Redesigning an antibody Fv against ribosome-binding factor A, one swap at a time

An arginine dominates the patch studied here: long, positively charged, and set on a helix with two more arginines close by in the sequence. Its side chain can pair with an acid, and its flat end can lie against an aromatic ring. The target is ribosome-binding factor A from a Phycisphaerae bacterium, a protein whose relatives help the small ribosomal subunit mature.

Target sequence: MPSPEATAMSRRTERVSNLIRNTLGPILLAKISDPRFDPVATSITRVEVPEDLLTARVYISVAGDQKNQNKTIKALRHAAGYLQEQMMTRIQLRHTPRLDFQIDQKLKKTMETLNILAEVTEEFRKKQQSTEPHQSPKTTDQ

The binder is an antibody Fv, one heavy and one light variable domain, numbered sequentially along each chain.

Starting design: VH: EVKLLESGGGLVKPGGSLKLSCTASGITISNYEISWVRQIPEKRLEWVASIMTSGRIFYPDSVAGRFTISRDNVRNILYLQMSSLRSEDTALYYCAREFLNEYWGQGTLVTVSS VL: DIVMTQAAFSNPVTLGTSASISCRSTKSVVDRFGLIWLYWYLQKPGQSPQLLIYQASKRASGVPNRFSSSGSGTDFTLRISRVEAEDVGVYYCAQDYSDPMTFGGGTKLEIK

Backbone model:
Amino acid sequence: MPSPEATAMSRRTERVSNLIRNTLGPILLAKISDPRFDPVATSITRVEVPEDLLTARVYISVAGDQKNQNKTIKALRHAAGYLQEQMMTRIQLRHTPRLDFQIDQKLKKTMETLNILAEVTEEFRKKQQSTEPHQSPKTTDQ
Amino acid sequence: EVKLLESGGGLVKPGGSLKLSCTASGITISNYEISWVRQIPEKRLEWVASIMTSGRIFYPDSVAGRFTISRDNVRNILYLQMSSLRSEDTALYYCAREFLNEYWGQGTLVTVSS
Amino acid sequence: DIVMTQAAFSNPVTLGTSASISCRSTKSVVDRFGLIWLYWYLQKPGQSPQLLIYQASKRASGVPNRFSSSGSGTDFTLRISRVEAEDVGVYYCAQDYSDPMTFGGGTKLEIK
């Protein structure tokens, strides 16, 4: 008989969610060349995988206004098949879940009070403009 | 380089309490599932506690209600607060980052004896 | 709880020959995704455990290819080709399919 917590997030589904997040992050940083997508402005905040493991809901945070967020989401959705393939080769899954990209609404409200931090980050990025290294693809889960 | 260093083990009487520490360097522990695993020398390994990246915490029935895992994300330290200790809790206690890329500490010995 | 069963000793082997270590679980450790939540660890004398095999068949970083593992569902085998003196120790299988995570009792590799 499963406990009441068996209907909530389990250690196993959280592990799969974290595996996907940790694999996909570097792929987004290095492997998308769509001009609508700015990897510096985009981060994965969390991934949710239901117990059936057929889909993965990928929540993202995008710096900038609603127009930038819409462009980024469209670029990620257009690249979903490619991203699934890149993820499959790194994790070596027999079946990769379908990626469902969404804007993180909880973080969006928090970030509206932190707009100053985004501006500071951009100023810091400008100061580093000649030296940002490329990241190598990772071969195993980190 | 990733390093996990356990400390805080020692001799304690039954019913006593002890707090173990695991100091991490080379990783930020809040980004990973971190666990305590114990071993009676040259015998079986037993999972004792895990804290997930979400902060969600899990224990087996053998220690539930007596042990508390926690972490200090500022200091990058994992803790195991043990209370109501029994002779069966005598073991070498490891902290470990679990899942795919495991790193284990060297362990800290807890002896529960009269 | 899922019980993991191993024999306490392997058949003694001569250096340079192969060894096999068996592990059996009381329930399947394969999820719907096809992930197999079975692990093999080696504990050398005086050391902490080290991961050898994850997901039943994949070698951890730095593990020589003379270590391999196979099996499905509930029956798993770790195979060591061309056993070397440094392979001496206790080999544990473990499942992390459902809580609590459980380990086998360990199999000590013996050299003739």
């Amino acid at each position: 008989m499963p406990s009441p917590e068996a209907t909530a997030m389990s250690r196993r589904t959280e592990r799969v969610s974290n595996l996907i997040r940790n694999t996909l992050g570097p792929i987004l940083l290095a492997k998308i060349s769509d001009p609508r997508f700015d990897p510096v402005a985009t981060s994965i905040t969390r991934v949710e995988v239901p117990e059936d493991l057929l889909t993965a809901r990928v929540y993202i945070s995008v710096a900038g206004d609603q127009k930038n967020q819409n462009k980024t989401i469209k670029a990620l959705r257009h690249a979903a098949g490619y991203l699934q393939e890149q993820m499959m080769t790194r994790i070596q899954l027999r079946h990769t879940p379908r990626l469902d990209f969404q804007i993180d609404q909880k973080l969006k409200k928090t970030m509206e009070t932190l707009n100053i931090l985004a501006e500071v980050t951009e100023e810091f990025r400008k100061k580093q403009q000649s030296t940002e290294p490329h990241q190598s693809p990772k071969t195993t889960d980190q | 380089e990733v390093k996990l260093l356990e400390s805080g083990g020692g001799l304690v009487k039954p019913g006593g309490s002890l707090k173990l520490s695991c100091t991490a360097s080379g990783i930020t522990i809040s980004n990973y599932e971190i666990s305590w695993v114990r071993q009676i020398p040259e015998k079986r390994l037993e999972w004792v506690a895990s804290i997930m990246t979400s902060g969600r915490i899990f224990y087996p029935d053998s220690v539930a209600g007596r042990f508390t895992i926690s972490r200090d994300n500022v200091r990058n330290i994992l803790y195991l607060q043990m209370s109501s200790l029994r002779s069966e809790d005598t073991a070498l206690y490891y902290c470990a980052r679990e899942f795919l890329n495991e790193y284990w500490g060297q362990g800290t010995l807890v002896t529960v004896s009269s | 709880d899922i019980v993991m069963t191993q024999a306490a000793f392997s058949n003694p082997v001569t250096l340079g020959t192969s060894a096999s270590i068996s592990c059996r679980s009381t329930k399947s450790v394969v999820d719907r995704f096809g992930l197999i939540w079975l692990y093999w660890y080696l504990q050398k004398p005086g050391q902490s455990p080290q991961l050898l095999i994850y997901q039943a068949s994949k070698r951890a970083s730095g593990v020589p290819n003379r270590f391999s593992s196979s099996g499905s569902g509930t029956d798993f085998t770790l195979r060591i080709s061309r056993v070397e003196a440094e392979d001496v120790g206790v080999y544990y299988c473990a499942q992390d399919y459902s809580d609590p995570m459980t380990f086998g009792g360990g199999t000590k590799l013996e050299i003739k």

The landmark arginine is R11 of the target; R12 and R15 are its companions. The same helix carries E14, V16 and L19. Nearby loops add a greasier surface around L53, L93 and P97, with R94 and H95 beside it. At the outset, the model cannot place the antibody on the target with any assurance.

Each mutant below is built on the working design, meaning the best one so far, and is compared with it. Structures and outcomes alike are computed by a model, and none has been checked by experiment.

1. Light L35 sits in CDR-L1. What happens if this greasy side chain becomes a small polar one, in the swap L35S?

Result: the modelled interaction stays about as it was, and the working design is unchanged. Neither leucine nor serine gives a placement that can be trusted, so there are no contacts to compare. The mutant says little about what this position needs.

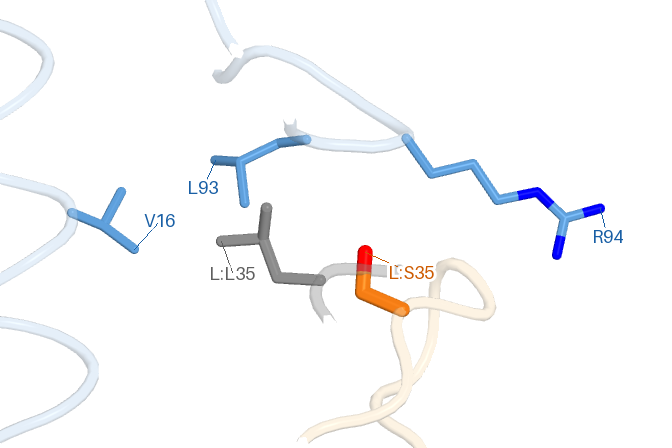
Close-up of light L35S, old side chain gray and new one orange, with target residues V16, L93 and R94 in blue. Throughout, dashed lines are the polar contacts of just the one model drawn; only those that persist from model to model count as bonds in the text.

2. Heavy R97 lies at the start of CDR-H3. Does it matter which positively charged side chain stands here, if the swap is R97K?

Result: no real difference is predicted, and the working design keeps its arginine. The swap preserves the charge while changing the shape of the group that carries it. With both versions still lacking a dependable placement, the model offers no contact-based reason for the tie.

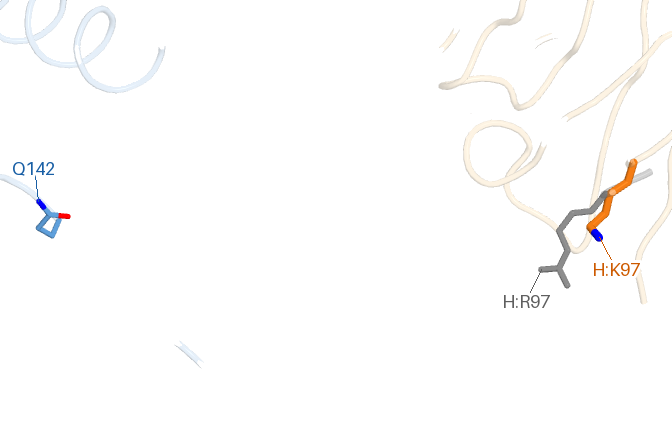
Close-up of heavy R97K, with target residue Q142.

3. Next door in CDR-H3 is heavy E98, an acid. What does the model make of E98L, which exchanges its negative charge for a greasy side chain?

Result: the modelled interaction becomes far stronger, and E98L is carried into the working design. The antibody now has a placement to examine, in which L98 just brushes the target's R15. That one light touch is too little to explain so large a change, and the earlier design offers no reliable contacts for comparison. The cause remains open.

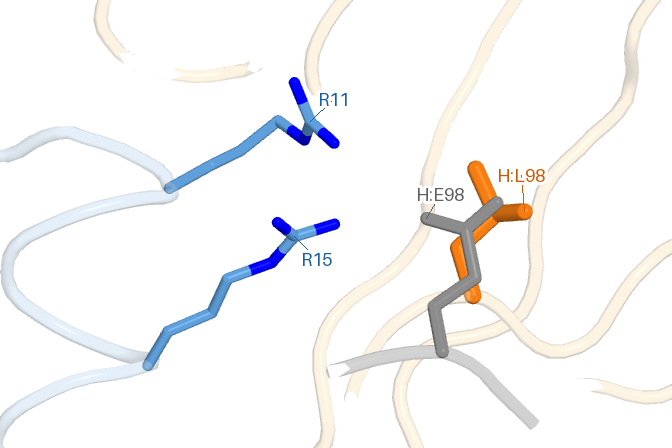
Close-up of heavy E98L, with target residues R11 and R15.

4. Light G34, in CDR-L1, has no side chain. Can the loop accept a long polar one, through G34Q?

Result: predicted binding gets weaker, so glycine stays. Q34 actually covers the target's R94 more fully than G34, which only skims it. Elsewhere, though, the neighbouring light F33 loses its backbone-to-backbone hydrogen bonds with R94 and H95, and the backbone of heavy S54 loses one to E14. A likely reason is that the added bulk disturbs the loop's fit, costing more than the new contact returns.

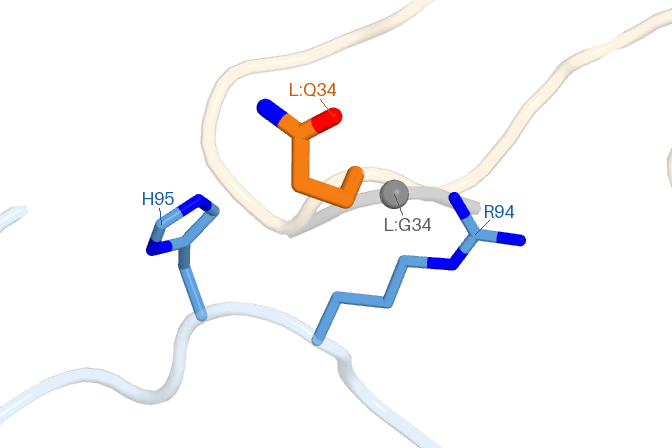
Close-up of light G34Q, with target residues R94 and H95.

5. Heavy S50 is a small residue in CDR-H2. What if its side chain is removed altogether, as in S50G?

Result: the mutant is predicted to bind less well, and the working design keeps serine. S50 makes a slight contact with the target's R11, while G50 has no lasting contact at all. The side chain of light K58 also loses its hydrogen bond to the backbone of I91. Perhaps a little side-chain volume is useful beside R11, and glycine supplies none.

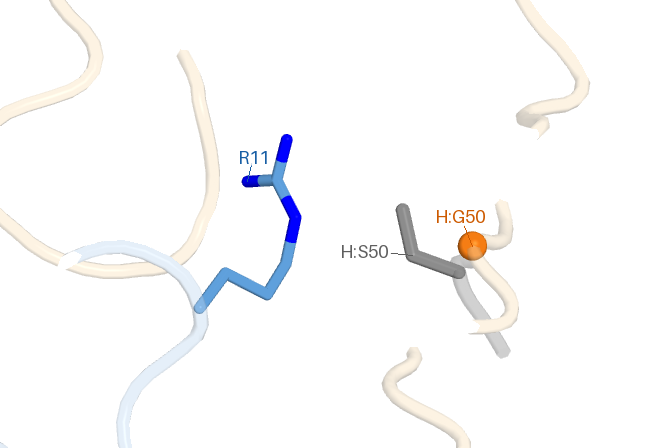
Close-up of heavy S50G, with target residue R11.

6. Light Y97 belongs to CDR-L3. How much depends on its hydroxyl group, the only thing that Y97F takes away?

Result: the two versions come out about level, so the working design retains tyrosine. Both residues lie against the target's R12, and both form a hydrogen bond to R12 through their own backbone. The hydroxyl therefore appears to add little here; the aromatic ring, present in both, covers the arginine either way.

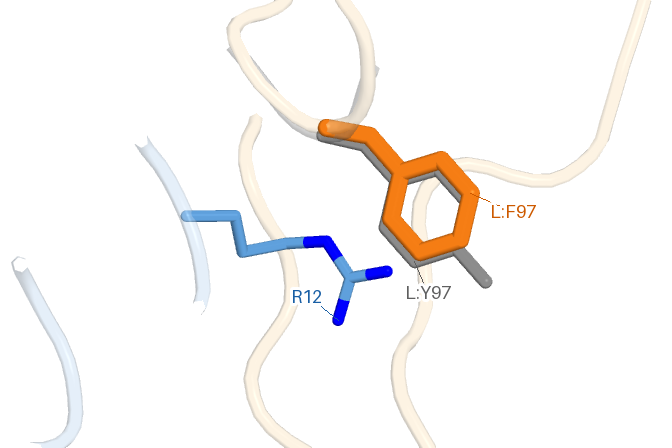
Close-up of light Y97F, with target residue R12.

7. Back at heavy S50 in CDR-H2, how does the site respond to a large, branched, greasy side chain, in S50I?

Result: the modelled interaction is far weaker, and serine remains. The trusted placement disappears, taking with it the slight contact between S50 and the target's R11, so no new contacts can be read. Isoleucine is probably too bulky for this spot.

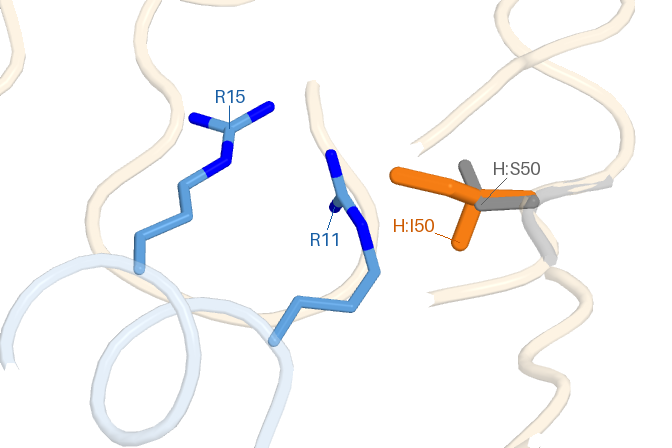
Close-up of heavy S50I, the variant laid onto the earlier design's pose, with target residues R11 and R15.

8. Light W37 is a large aromatic residue in CDR-L1. With arginines on the target nearby, could an acid serve in its place, as W37D proposes?

Result: predicted binding weakens, and tryptophan stays. W37 spreads across the target's R12, R15 and V16, whereas D37 makes only a marginal contact with R12. There are new hydrogen bonds from heavy R56 to the backbone of M9 and from light K58 to Q92, though K58 gives up its bond to the backbone of I91. The opposite charge seems unable to replace the broad surface that is lost.

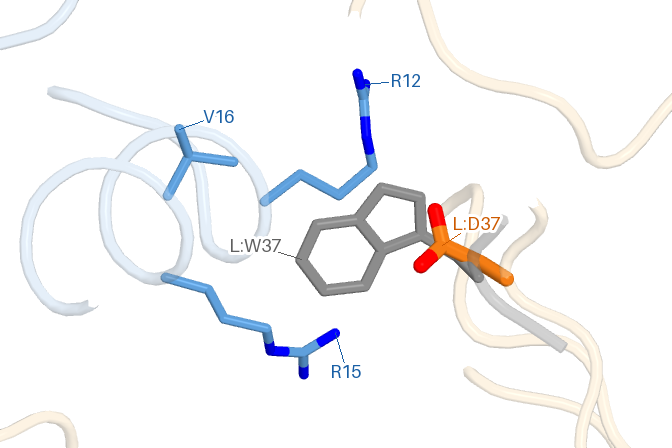
Close-up of light W37D, with target residues R12, R15 and V16.

9. Does heavy position 50 need serine's hydroxyl, or only something small? S50A puts the question directly.

Result: nothing much changes in the prediction, and the working design keeps S50. Alanine touches the target's R11 as lightly as serine does, and light K58 picks up a hydrogen bond to Q92. The hydroxyl looks dispensable, which fits the idea that a small side chain is what this position needs.

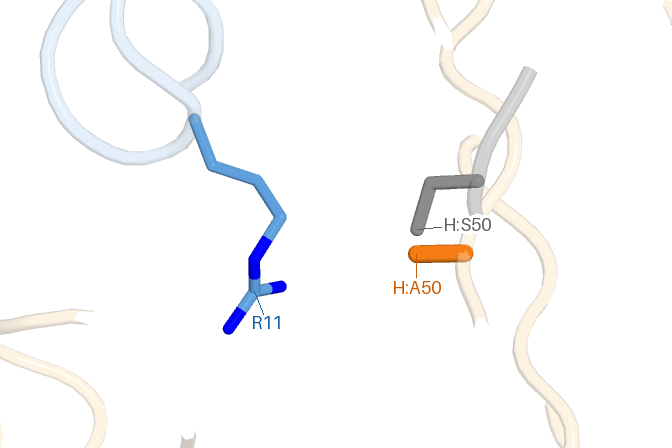
Close-up of heavy S50A, with target residue R11.

10. Light F33 sits in CDR-L1, next to G34. What follows from replacing its ring with a smaller, flexible greasy side chain, in F33L?

Result: the modelled interaction is far stronger, and F33L joins E98L in the working design. F33 rests on the target's V16, L53, T96 and P97; L33 keeps L53 and P97, leaves V16 and T96, and reaches L93. Both form backbone-to-backbone hydrogen bonds with R94 and H95. Leucine's smaller size may suit this greasy surface better, although such a modest exchange of contacts does not fully account for the gain.

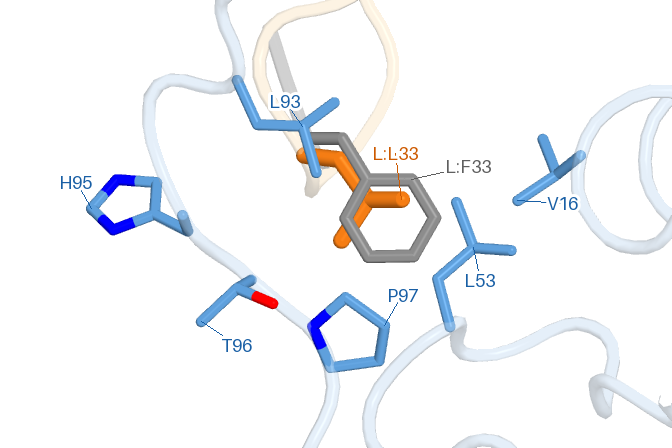
Close-up of light F33L, with target residues V16, L53, L93, H95, T96 and P97.

11. Heavy M52, in CDR-H2, is long and flexible. Would a ring with a hydroxyl do better near the helix, by way of M52Y?

Result: the mutant is predicted to be weaker, and methionine stays. Y52 still lies against the target's R11 and E14 and adds a hydrogen bond to R11. Heavy F58 gains contact with E14, and light Y39 gains a hydrogen bond to R15. The one listed loss is light R32 leaving L53. On contacts alone this mutant looks richer, so they do not explain its poorer showing.

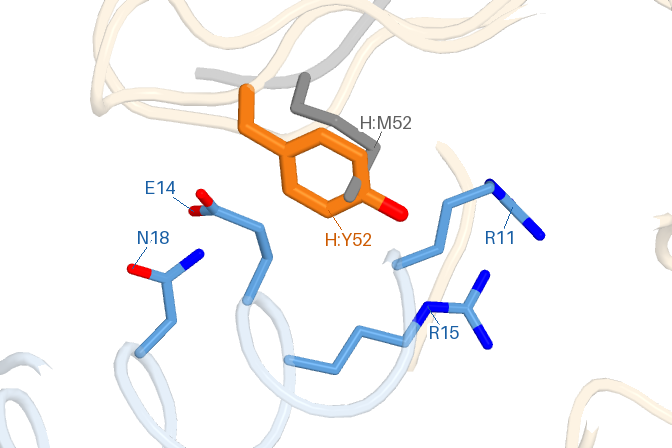
Close-up of heavy M52Y, with target residues R11, E14, R15 and N18.

12. Light position 33 now holds leucine. What does a larger ring carrying a hydroxyl do there, in L33Y?

Result: predicted binding drops sharply, and L33 is kept. Y33 touches the target's V16, L53 and P97, and its side chain forms a hydrogen bond to the backbone of L53. In exchange, the contact with L93 and both backbone-to-backbone hydrogen bonds, with R94 and H95, are gone; light D31 also leaves L53. The bigger, more polar side chain probably fits poorly here, and its single new bond does not make up the difference.

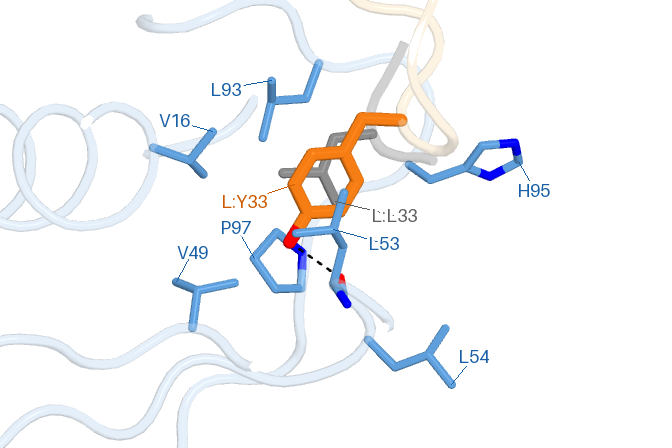
Close-up of light L33Y, with target residues V16, V49, L53, L54, L93, H95 and P97.

13. Light Y97 in CDR-L3 can also lose its whole side chain. What remains after Y97G?

Result: the modelled interaction is weaker, and tyrosine stays in the working design. The backbone hydrogen bond from position 97 to the target's R12 survives, but the ring that covered R12 is missing. This suggests that the backbone bond alone is not enough and that the side chain contributes too.

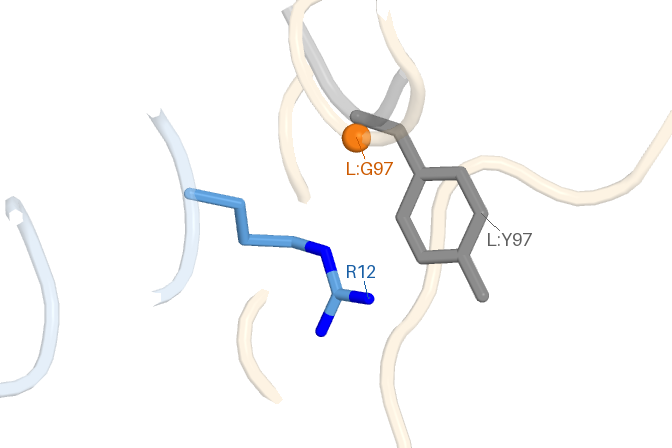
Close-up of light Y97G, with target residue R12.

14. If light position 97 faces an arginine, might a negative charge suit it, as in Y97D?

Result: the model again predicts weaker binding, and Y97 is retained. D97 does form a salt bridge with the target's R12, but both the tyrosine's coverage of R12 and the backbone hydrogen bond disappear. Light L33 also loses its contact with L93. Matching the charge seems not to repay the loss of the ring and its accompanying contacts.

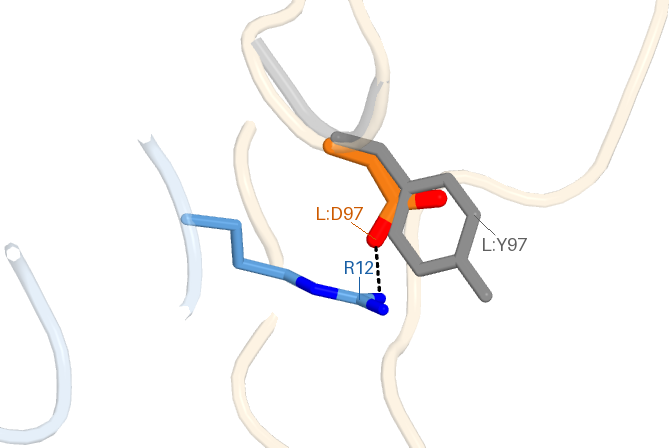
Close-up of light Y97D, with target residue R12.

15. Heavy F99 is an aromatic residue in CDR-H3. Is there anything to gain from a larger ring system, through F99W?

Result: the prediction barely moves, and phenylalanine stays. F99 touches the target's R15 and L19; W99 keeps R15 but lets go of L19. Either aromatic residue appears acceptable beside R15, and the extra size brings no visible benefit.

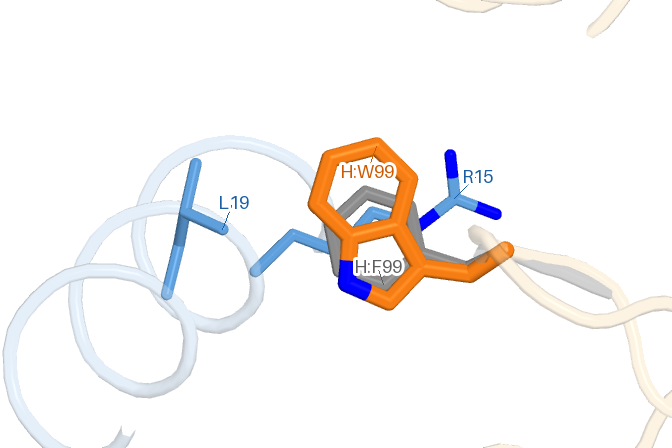
Close-up of heavy F99W, with target residues R15 and L19.

16. Light W37 in CDR-L1 returns with a gentler change. Is any aromatic residue sufficient, if the swap is W37Y?

Result: the modelled interaction weakens, and tryptophan holds its place. Y37 still lies against the target's R12 but no longer reaches R15 or V16, and light L33 loses contact with L93. The smaller ring probably cannot cover as much of the helix.

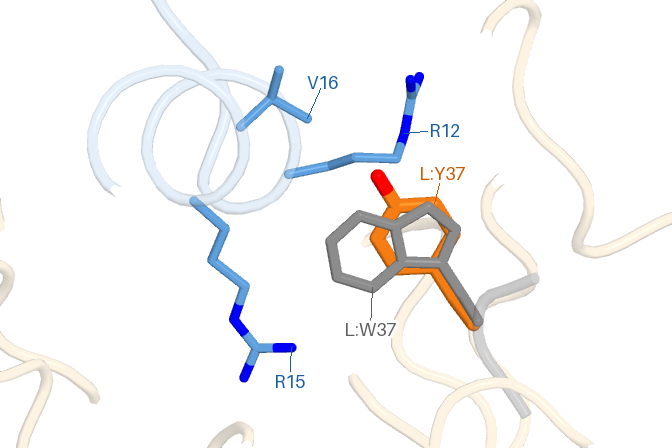
Close-up of light W37Y, with target residues R12, R15 and V16.

The best design overall is therefore the starting antibody with heavy E98L + light F33L. It is predicted to bind far better than the start, and its interface is modelled with moderate confidence.

Final design: VH: EVKLLESGGGLVKPGGSLKLSCTASGITISNYEISWVRQIPEKRLEWVASIMTSGRIFYPDSVAGRFTISRDNVRNILYLQMSSLRSEDTALYYCARLFLNEYWGQGTLVTVSS VL: DIVMTQAAFSNPVTLGTSASISCRSTKSVVDRLGLIWLYWYLQKPGQSPQLLIYQASKRASGVPNRFSSSGSGTDFTLRISRVEAEDVGVYYCAQDYSDPMTFGGGTKLEIK

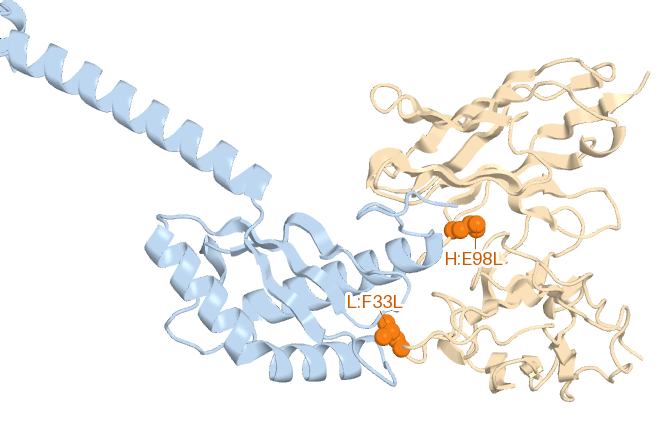
The whole final complex, target pale blue and binder pale orange, with the side chains that differ from the start shown as orange spheres.

What does this target want from a binder? Along the arginine-rich helix, the predictions favor broad aromatic cover. Light 37 does best as tryptophan, since tyrosine and aspartate both fall short. Light 97 accepts tyrosine or phenylalanine, but not glycine or aspartate. Heavy 99 tolerates phenylalanine or tryptophan.

Acids have a place too: in the final model, heavy E33 and light D96 form salt bridges with the target's R11 and R15, and light D99 with R11. None of these three is tested by a swap, so their value is inferred. What the predictions do speak against is giving up the aromatic residue at light 37 or 97 to gain an acid.

Against the greasy loop surface, light 33 favors leucine over phenylalanine and, by a wide margin, over tyrosine. Beside it, glycine at 34 is preferred to glutamine, the only alternative tried.

Heavy 50 calls for a small side chain: serine and alanine are level, glycine is worse and isoleucine much worse. Heavy 52 favors methionine over tyrosine, and heavy 98 strongly favors leucine over glutamate, though contacts explain neither preference. Light L35S and heavy R97K were tried before any dependable placement existed, so they offer no firm lesson.